The target was an acyl carrier protein from Alphaproteobacteria, one of the small proteins that carry growing acyl chains during fatty acid synthesis. The site lay mainly along its C-terminal helix and the neighbouring loops, where small, nonpolar side chains sat beside acidic ones.

Target sequence: MAIWDQLTAVLRTQFKDGALPVTVETTASDVPGWDSLAHIRFILAVEKGFGIKFRTAEISSFDNLGDLAAMIAQKLQ

Starting binder, a nanobody: QVQLQESGGGLVQAGGSLRLSCAASGGTFSINRMGWFRQAPGKEREFVAASNFSLGITYYADSVRGRFTISRDNAKNTVYLEMNSLKPEDTAVYYCAAPDPHKFALKRPESYAFWGQGTQVTVSS

Here is the predicted structure of the unmutated complex.
């Protein structure tokens, strides 16, 4: 499974919107309900889904889903 | 350490085209993540385009989307910015940049550790 497909599946599950339109440029402000608490929950779900752990500094080091996909790709190597 | 050198700037009429090149040298880095920024006189440096080439992820500033294209030639260790339908508002010094390996927000200039010297692009009306 490509990183993008799995990442978007996690996103749609966490925000309970199976039809949520997303692109690599999608930011938190583009997704209804993505406040700071939801952000932490989403990151934890990503960690579980991919079997990875982010450093504290990394959690706030991306702006969009494309950046996050690149972070995930680096962690999996 | 990566060294970056831009070239291909110049004077062009509005509606014209230019292709900028960014040659990378000095070390064993492959060009995988790169960005282009620009700075007009008296303004802050602003994001133009960036790509993570291995993942096929590309970003453009809204002001250039559809007119500019970022690409690379990995064998030549060179990144390009193809600029079409140029406007006077595109007049600026253009910089290519390579990010800190641990920074992932490619639209942020703060993510970039290595910068070229810049090449001037002037678009006359």
């Amino acid at each position: 499974m490509a990183i993008w497909d799995q990442l978007t599946a996690v996103l749609r599950t966490q925000f309970k919107d199976g039809a949520l339109p997303v692109t690599v440029e999608t930011t938190a402000s583009d997704v209804p309900g993505w406040d700071s608490l939801a952000h932490i929950r989403f990151i934890l779900a990503v960690e579980k889904g991919f079997g990875i752990k982010f450093r504290t500094a990394e959690i706030s080091s991306f702006d969009n889903l494309g950046d996050l996909a690149a972070m995930i790709a680096q962690k999996l190597q | 350490q990566v060294q970056l050198q831009e070239s291909g700037g110049g004077l062009v009429q509005a509606g014209g085209s230019l292709r900028l090149s960014c040659a990378a040298s000095g070390g064993t880095f492959s060009i995988n993540r790169m960005g282009w920024f620009r700075q007009a006189p008296g303004k802050e440096r602003e994001f133009v385009a960036a790509s993570n080439f291995s993942l096929g992820i590309t970003y453009y500033a809204d002001s250039v989307r559809g007119r500019f294209t970022i690409s690379r030639d990995n064998a030549k260790n060179t990144v390009y910015l193809e600029m079409n339908s140029l406007k006077p508002e595109d007049t600026a010094v253009y910089y290519c940049a390579a990010p800190d390996p641990h920074k992932f927000a490619l639209k942020r200039p703060e993510s970039y550790a290595f910068w070229g010297q810049g090449t001037q692009v002037t678009v006359s009306s």

Numbering ran sequentially along each chain, not by an antibody scheme. All structures and outcomes were computed, and none was measured by experiment. Each mutant was built on the reference, the best binder so far, and compared with it.

The first mutant changed CDR3 phenylalanine 104 to asparagine. The ring had rested against the target's Ala70, Met71 and Gln74. In silico, this looked like a large downgrade. No reliable complex emerged, probably because a small polar amide could not cover that largely nonpolar patch.

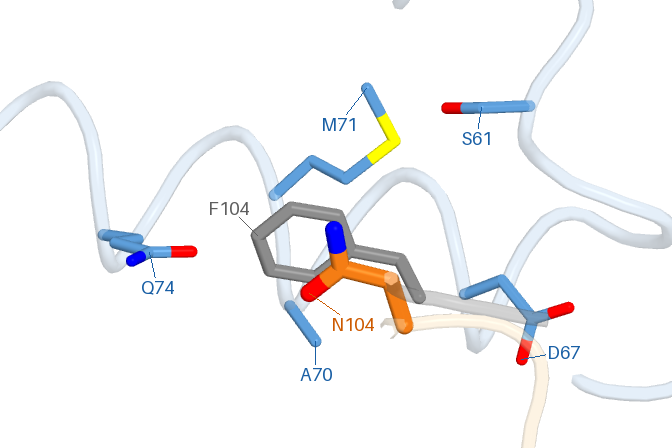
Phenylalanine 104 to asparagine near Ala70, Met71 and Gln74, with the old side chain gray, the new one orange and target residues blue. Only one of the repeated predictions is pictured each time, with dashes for its possible hydrogen bonds; some don't hold up in repeat predictions, and the text doesn't count them.

Next came leucine 55 to phenylalanine, tyrosine 59 to tryptophan and leucine 106 to tyrosine. On the target, the first had touched Ala70 and Ala73; the second had met Val24 and Glu25 and hydrogen-bonded to Asn64 and Asp67; the third had grazed Asp67. Together they strongly disfavored predicted binding. The placement became uncertain, perhaps because three larger side chains crowded the interface.

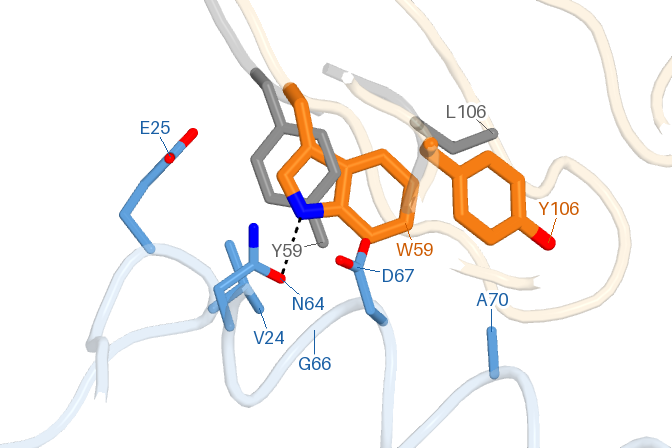
Tyrosine 59 to tryptophan and leucine 106 to tyrosine, near target Glu25, Asn64 and Asp67.

Another mutant combined proline 101 to glutamine, alanine 105 to leucine and leucine 106 to arginine. These had lightly brushed the target's Gln74, Ser61 through Asp63, and Asp67. It fell far short of the reference in the modelling. With no trustworthy complex, I could only suspect that the added bulk disturbed CDR3.

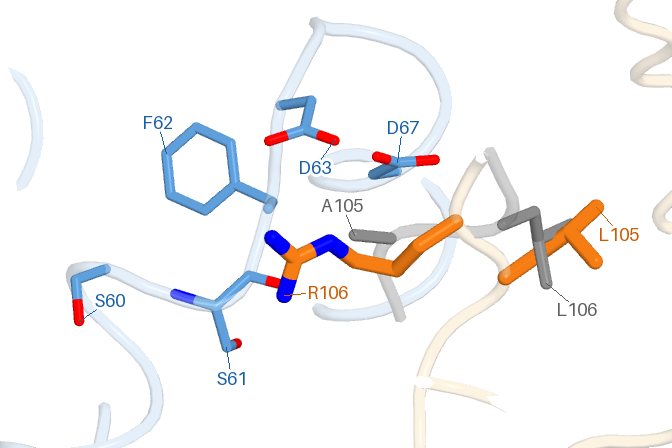
Alanine 105 to leucine and leucine 106 to arginine, overlaid on the earlier pose near target Asp63 and Asp67.

Leucine 55 to proline was paired with leucine 106 to glutamine, altering the residues beside the target's Ala70, Ala73 and Asp67. The pair reduced predicted affinity. The proline traded Ala70 for Ile3, the binder's Asn52 reached Ala70, and its residues 106 and 101 gained backbone hydrogen bonds to Asp67 and Gln74. Those gains did not explain the decline; proline may have strained CDR2.

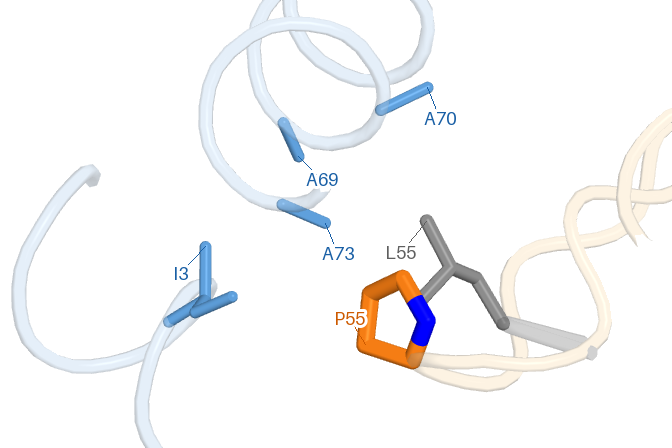
Leucine 55 to proline, near target Ile3, Ala70 and Ala73.

Isoleucine 57 to glutamate, tyrosine 59 to isoleucine and lysine 107 to arginine followed. The isoleucine had lain against the target's Val24 and Gly66, the tyrosine had bonded to Asn64 and Asp67, and the lysine had formed a salt bridge with Glu25. The result was a much looser predicted binder. It found no convincing position, and a carboxylate on a nonpolar patch was one plausible cause.

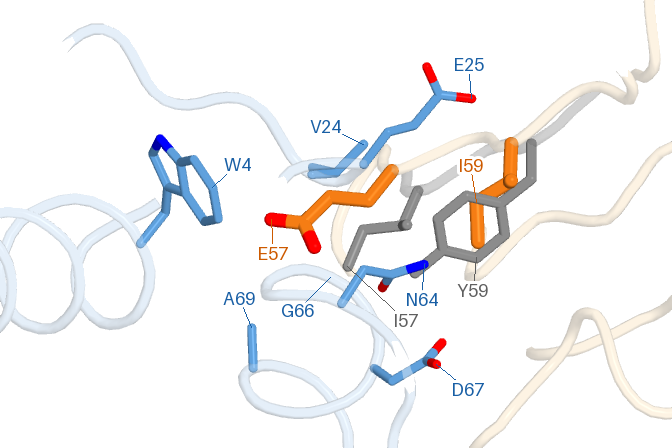
Isoleucine 57 to glutamate and tyrosine 59 to isoleucine, near target Val24, Asn64, Gly66 and Asp67.

In CDR2, leucine 55 to methionine and isoleucine 57 to tyrosine replaced the residues covering the target's Ala70, Ala73, Val24 and Gly66. The mutant appeared to outbind the reference in the model and took its place. Both new side chains kept those contacts and reached Ala69, and the methionine also met Met1. Broader nonpolar coverage seemed to outweigh the loss of the hydrogen bonds from the binder's Tyr59.

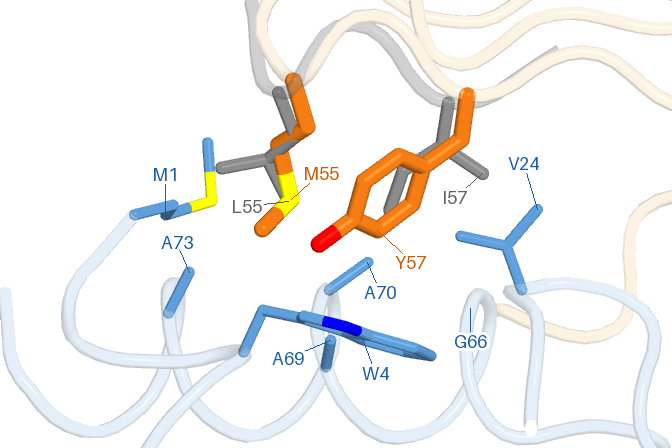
Leucine 55 to methionine and isoleucine 57 to tyrosine, near target Val24, Gly66, Ala69, Ala70 and Ala73.

Leucine 106 to lysine was tested alone, at a position that only skimmed the target's Asp67. Computationally, it was a severe downgrade, leaving no dependable complex. A nearby acid evidently did not guarantee a useful salt bridge, and the leucine may have helped shape CDR3.

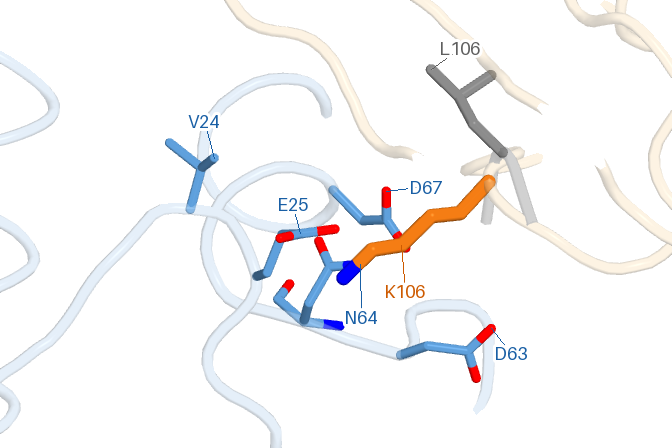
Leucine 106 to lysine, overlaid on the earlier pose near target Asn64 and Asp67.

Tyrosine 57 to phenylalanine, threonine 58 to glycine and tyrosine 59 to arginine changed three neighbours. The first had covered the target's Val24, Gly66 and Ala69, while the others lay by Val24 and Glu25, the threonine only marginally. The set heavily disfavored modelled binding. The docking was unresolved; glycine may have loosened the strand, but no substitution could be singled out.

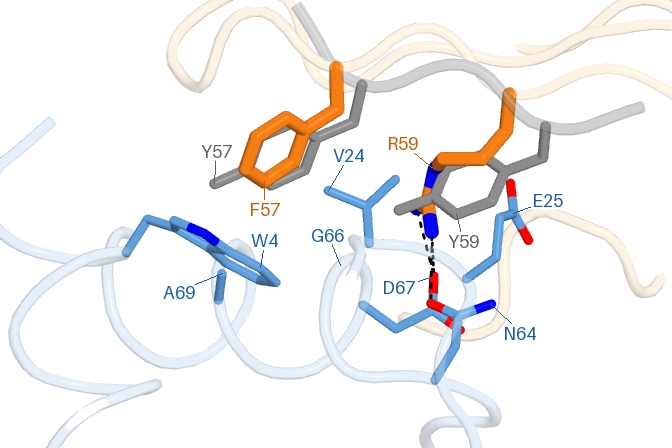
Tyrosine 57 to phenylalanine and tyrosine 59 to arginine, near target Val24, Glu25 and Gly66.

Threonine 58 to histidine then altered that marginal neighbour of the target's Val24 and Glu25 by itself. This binder outperformed the reference in the prediction and was carried forward. The histidine remained just as peripheral, so the contacts did not explain the gain.

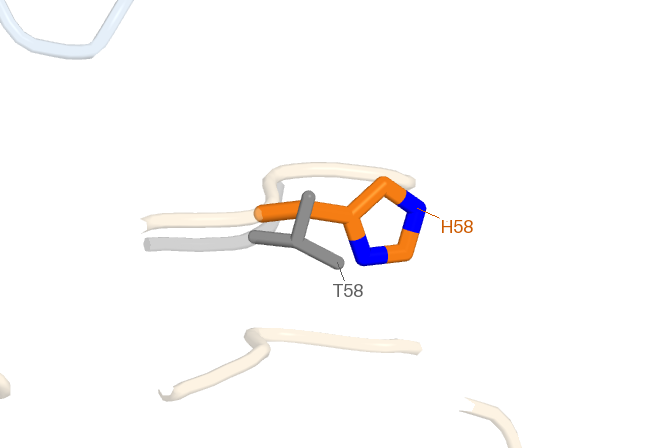
Threonine 58 to histidine, with no target residue close enough to be drawn.

Isoleucine 31 to leucine, methionine 55 to leucine and proline 109 to glutamate came together. Only the methionine had made steady contact, with the target's Ala69, Ala70 and Ala73. The combination lowered computed affinity. Leucine 55 retained only Ala70, suggesting that methionine's reach mattered, though the other substitutions could have contributed.

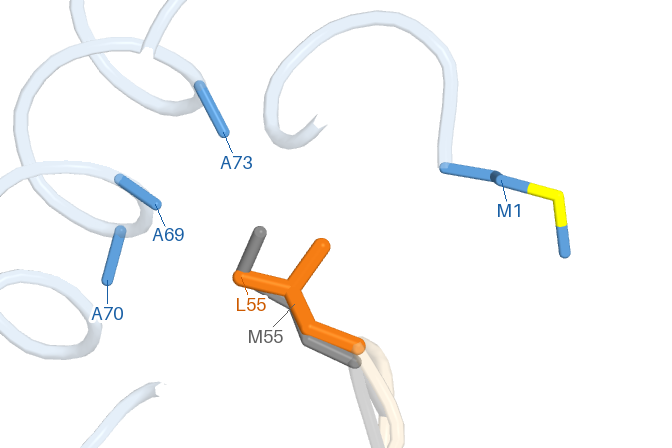
Methionine 55 to leucine, near target Ala69, Ala70 and Ala73.

Proline 101 to leucine accompanied phenylalanine 104 to tyrosine. The proline had grazed the target's Gln74, and the ring had covered Ala70, Met71 and Gln74. The mutant was predicted to bind more loosely. Tyrosine kept all three contacts while the leucine made no steady one, so the cost may have come from the added hydroxyl or a less rigid loop.

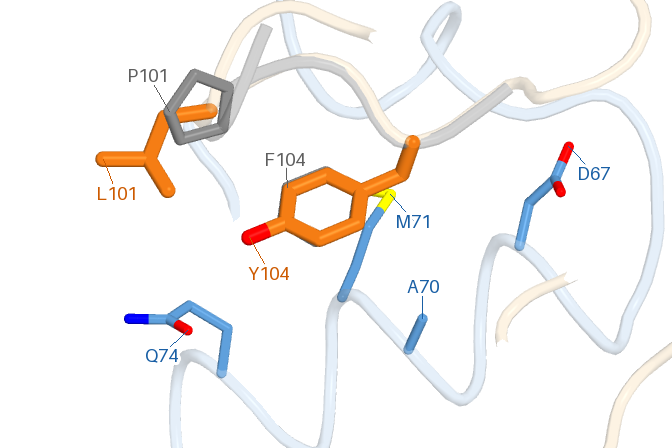
Proline 101 to leucine and phenylalanine 104 to tyrosine, near target Ala70, Met71 and Gln74.

Then came tyrosine 57 to valine, alanine 105 to lysine and arginine 108 to asparagine. The tyrosine had spanned the target's Val24, Gly66 and Ala69, and the alanine had skirted Ser61 through Asp63 and Asp67. The arginine had formed a salt bridge with Asp63 and a hydrogen bond to the Ser60 backbone. The modelled binder badly underperformed the reference. No credible complex formed, plausibly because two contact residues were shortened at once.

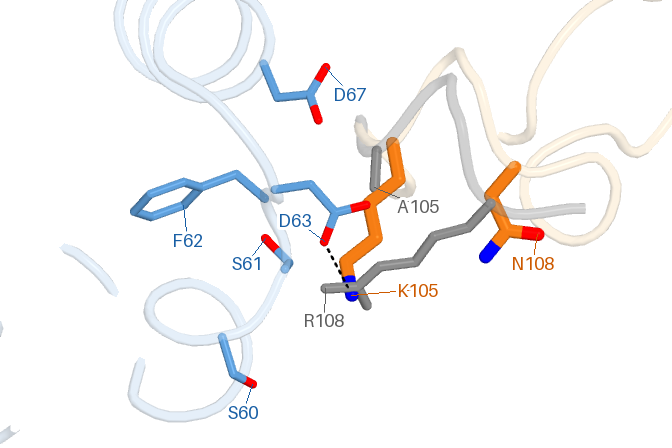
Alanine 105 to lysine and arginine 108 to asparagine, near target Ser60, Ser61 and Asp63.

Asparagine 52 to glycine and leucine 106 to isoleucine replaced residues in faint contact with the target's Ala70 and Asp67, respectively. In silico, this was a major step down, with no settled binding mode. Such faint contacts could not account for it, so altered loop conformation seemed likelier.

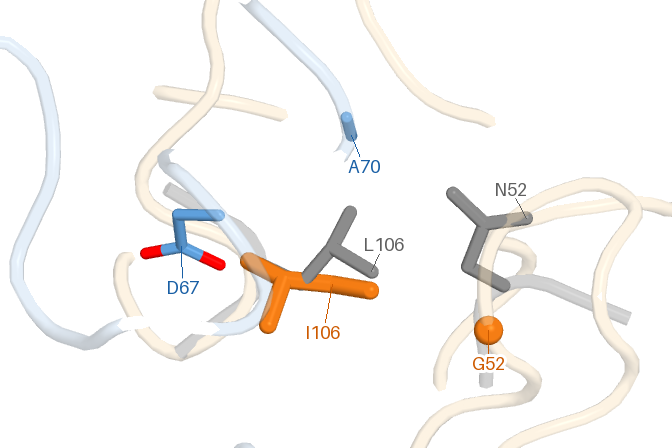
Asparagine 52 to glycine and leucine 106 to isoleucine, overlaid on the earlier pose near target Asp67 and Ala70.

Asparagine 52 to isoleucine, tyrosine 57 to phenylalanine and arginine 108 to glutamine changed the residues facing the target's Ala70, Val24 patch and Asp63. They disfavored predicted binding. The isoleucine settled against Ala70, the phenylalanine added Trp4, and the binder's Tyr59 regained its hydrogen bonds, although its Met55 lost Ala73. The glutamine hydrogen-bonded to Asp63, but losing the salt bridge and the Ser60 bond may have outweighed the gains.

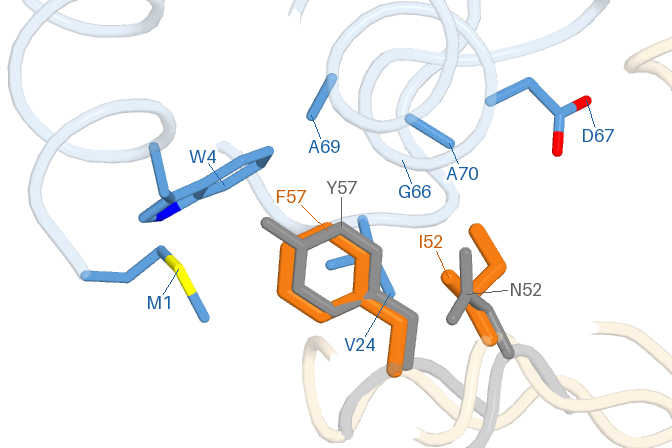
Asparagine 52 to isoleucine and tyrosine 57 to phenylalanine, near target Trp4, Val24 and Ala70.

Arginine 108 to valine isolated the residue that engaged the target's Asp63 and Ser60. This mutant trailed the reference by a wide computed margin and could not be placed reliably. Valine had neither the reach nor the charge for those partners, which pointed to the arginine as an anchor.

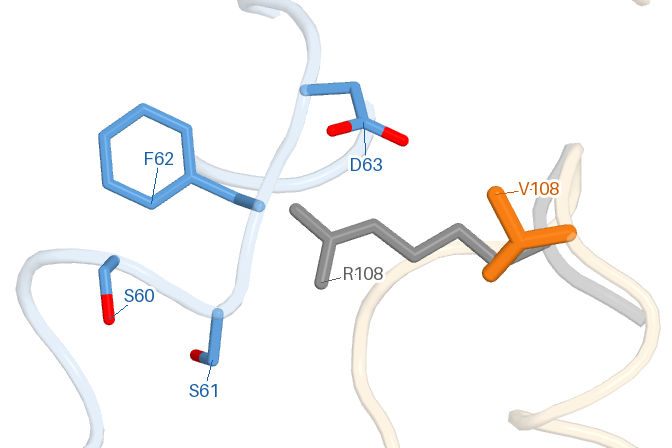
Arginine 108 to valine, overlaid on the earlier pose near target Ser60 and Asp63.

Isoleucine 31 to threonine, asparagine 52 to aspartate and tyrosine 59 to methionine were combined. The isoleucine had lacked steady contact, the asparagine had grazed the target's Ala70, and the tyrosine had touched Val24, Glu25 and Asn64. Predicted affinity rose, and this became the reference. The methionine exchanged Val24 for Gly66, the binder's Leu106 gained a backbone hydrogen bond to Asp67, and its Lys107 leaned against Glu25. The flexible methionine may have let CDR3 seat better, though the credit belonged to the set.

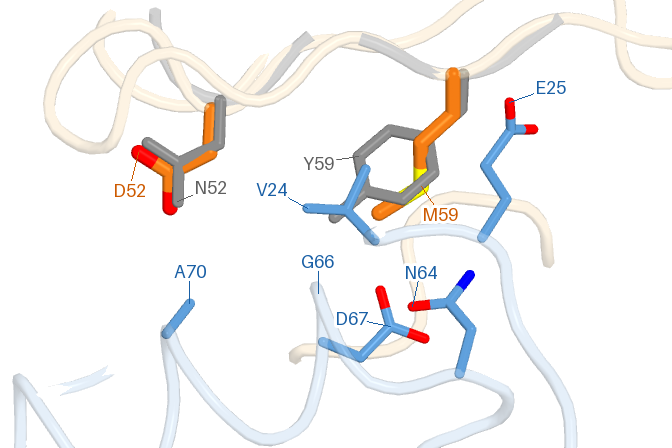
Asparagine 52 to aspartate and tyrosine 59 to methionine, near target Glu25, Asn64, Gly66 and Ala70.

Tyrosine 57 to phenylalanine was paired with arginine 108 to glutamate. The old residues had engaged the target's Val24, Gly66 and Ala69, and its Ser60 and Asp63. The mutant was a far looser binder in the model. The phenylalanine lost Ala69, and the glutamate sat close to Asp63, probably turning attraction into repulsion.

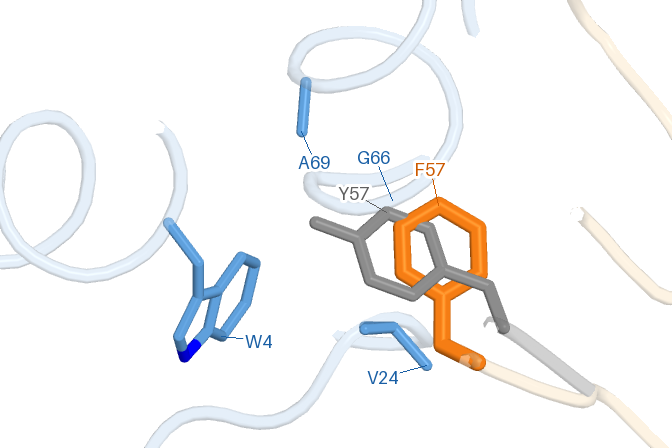
Tyrosine 57 to phenylalanine, near target Val24, Gly66 and Ala69.

Phenylalanine 104 to tryptophan and arginine 108 to lysine altered the ring on the target's Ala70, Met71 and Gln74 and the charge at Asp63. The modelled binder appeared to underperform the reference. Tryptophan added Ser61 and Phe62 contacts and a backbone hydrogen bond with Ser61. Lysine still touched Asp63 but lost the salt bridge and Ser60 bond, suggesting that positive charge alone was insufficient.

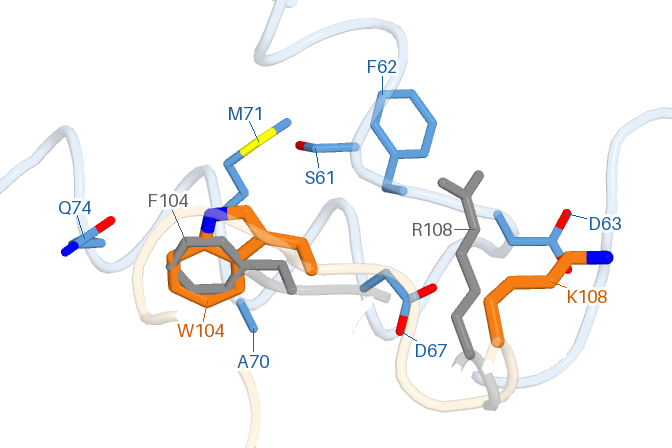
Phenylalanine 104 to tryptophan and arginine 108 to lysine, near target Ser61, Phe62, Asp63 and Met71.

The best design carried Thr31, Asp52, Met55, Tyr57, His58 and Met59. It was predicted to bind far better than the starting nanobody, with a confidently modelled interface.

Final sequence: QVQLQESGGGLVQAGGSLRLSCAASGGTFSTNRMGWFRQAPGKEREFVAASDFSMGYHMYADSVRGRFTISRDNAKNTVYLEMNSLKPEDTAVYYCAAPDPHKFALKRPESYAFWGQGTQVTVSS

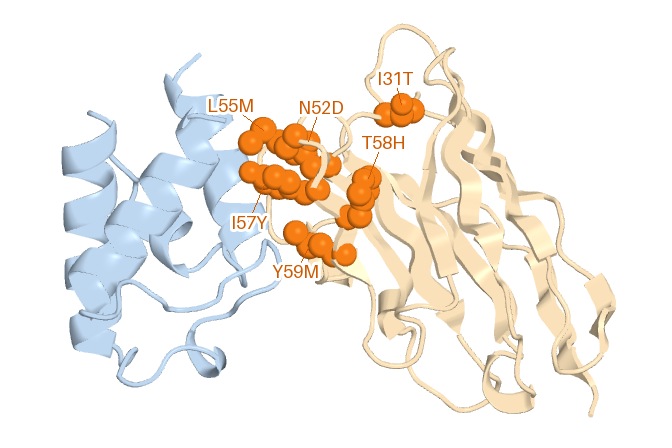
The final complex, with the target pale blue, the binder pale orange and side chains that differ from the start as orange spheres.

Overall, the predictions favored broad nonpolar coverage of the target's helix, flanked by positive charges. On the binder, that meant a long, flexible Met55 over Ala69 and Ala73, an aromatic Tyr57 over Val24, Gly66 and Ala69, Met59 beside Asn64, and Phe104 against Ala70, Met71 and Gln74. The binder's Arg108 paired with Asp63, while its Lys107 and framework Arg65 paired with Glu25. The evidence was cleanest for keeping Phe104, Leu106 and Arg108, and for histidine at 58, since each was tested alone. The predictions argued against a small polar residue at 104, any tested replacement at 106 or 108, especially an acid facing Asp63, and, less directly, bulk at 105 or glycine in CDR2. Extra contacts did not rescue mutants that gave up the Asp63 salt bridge.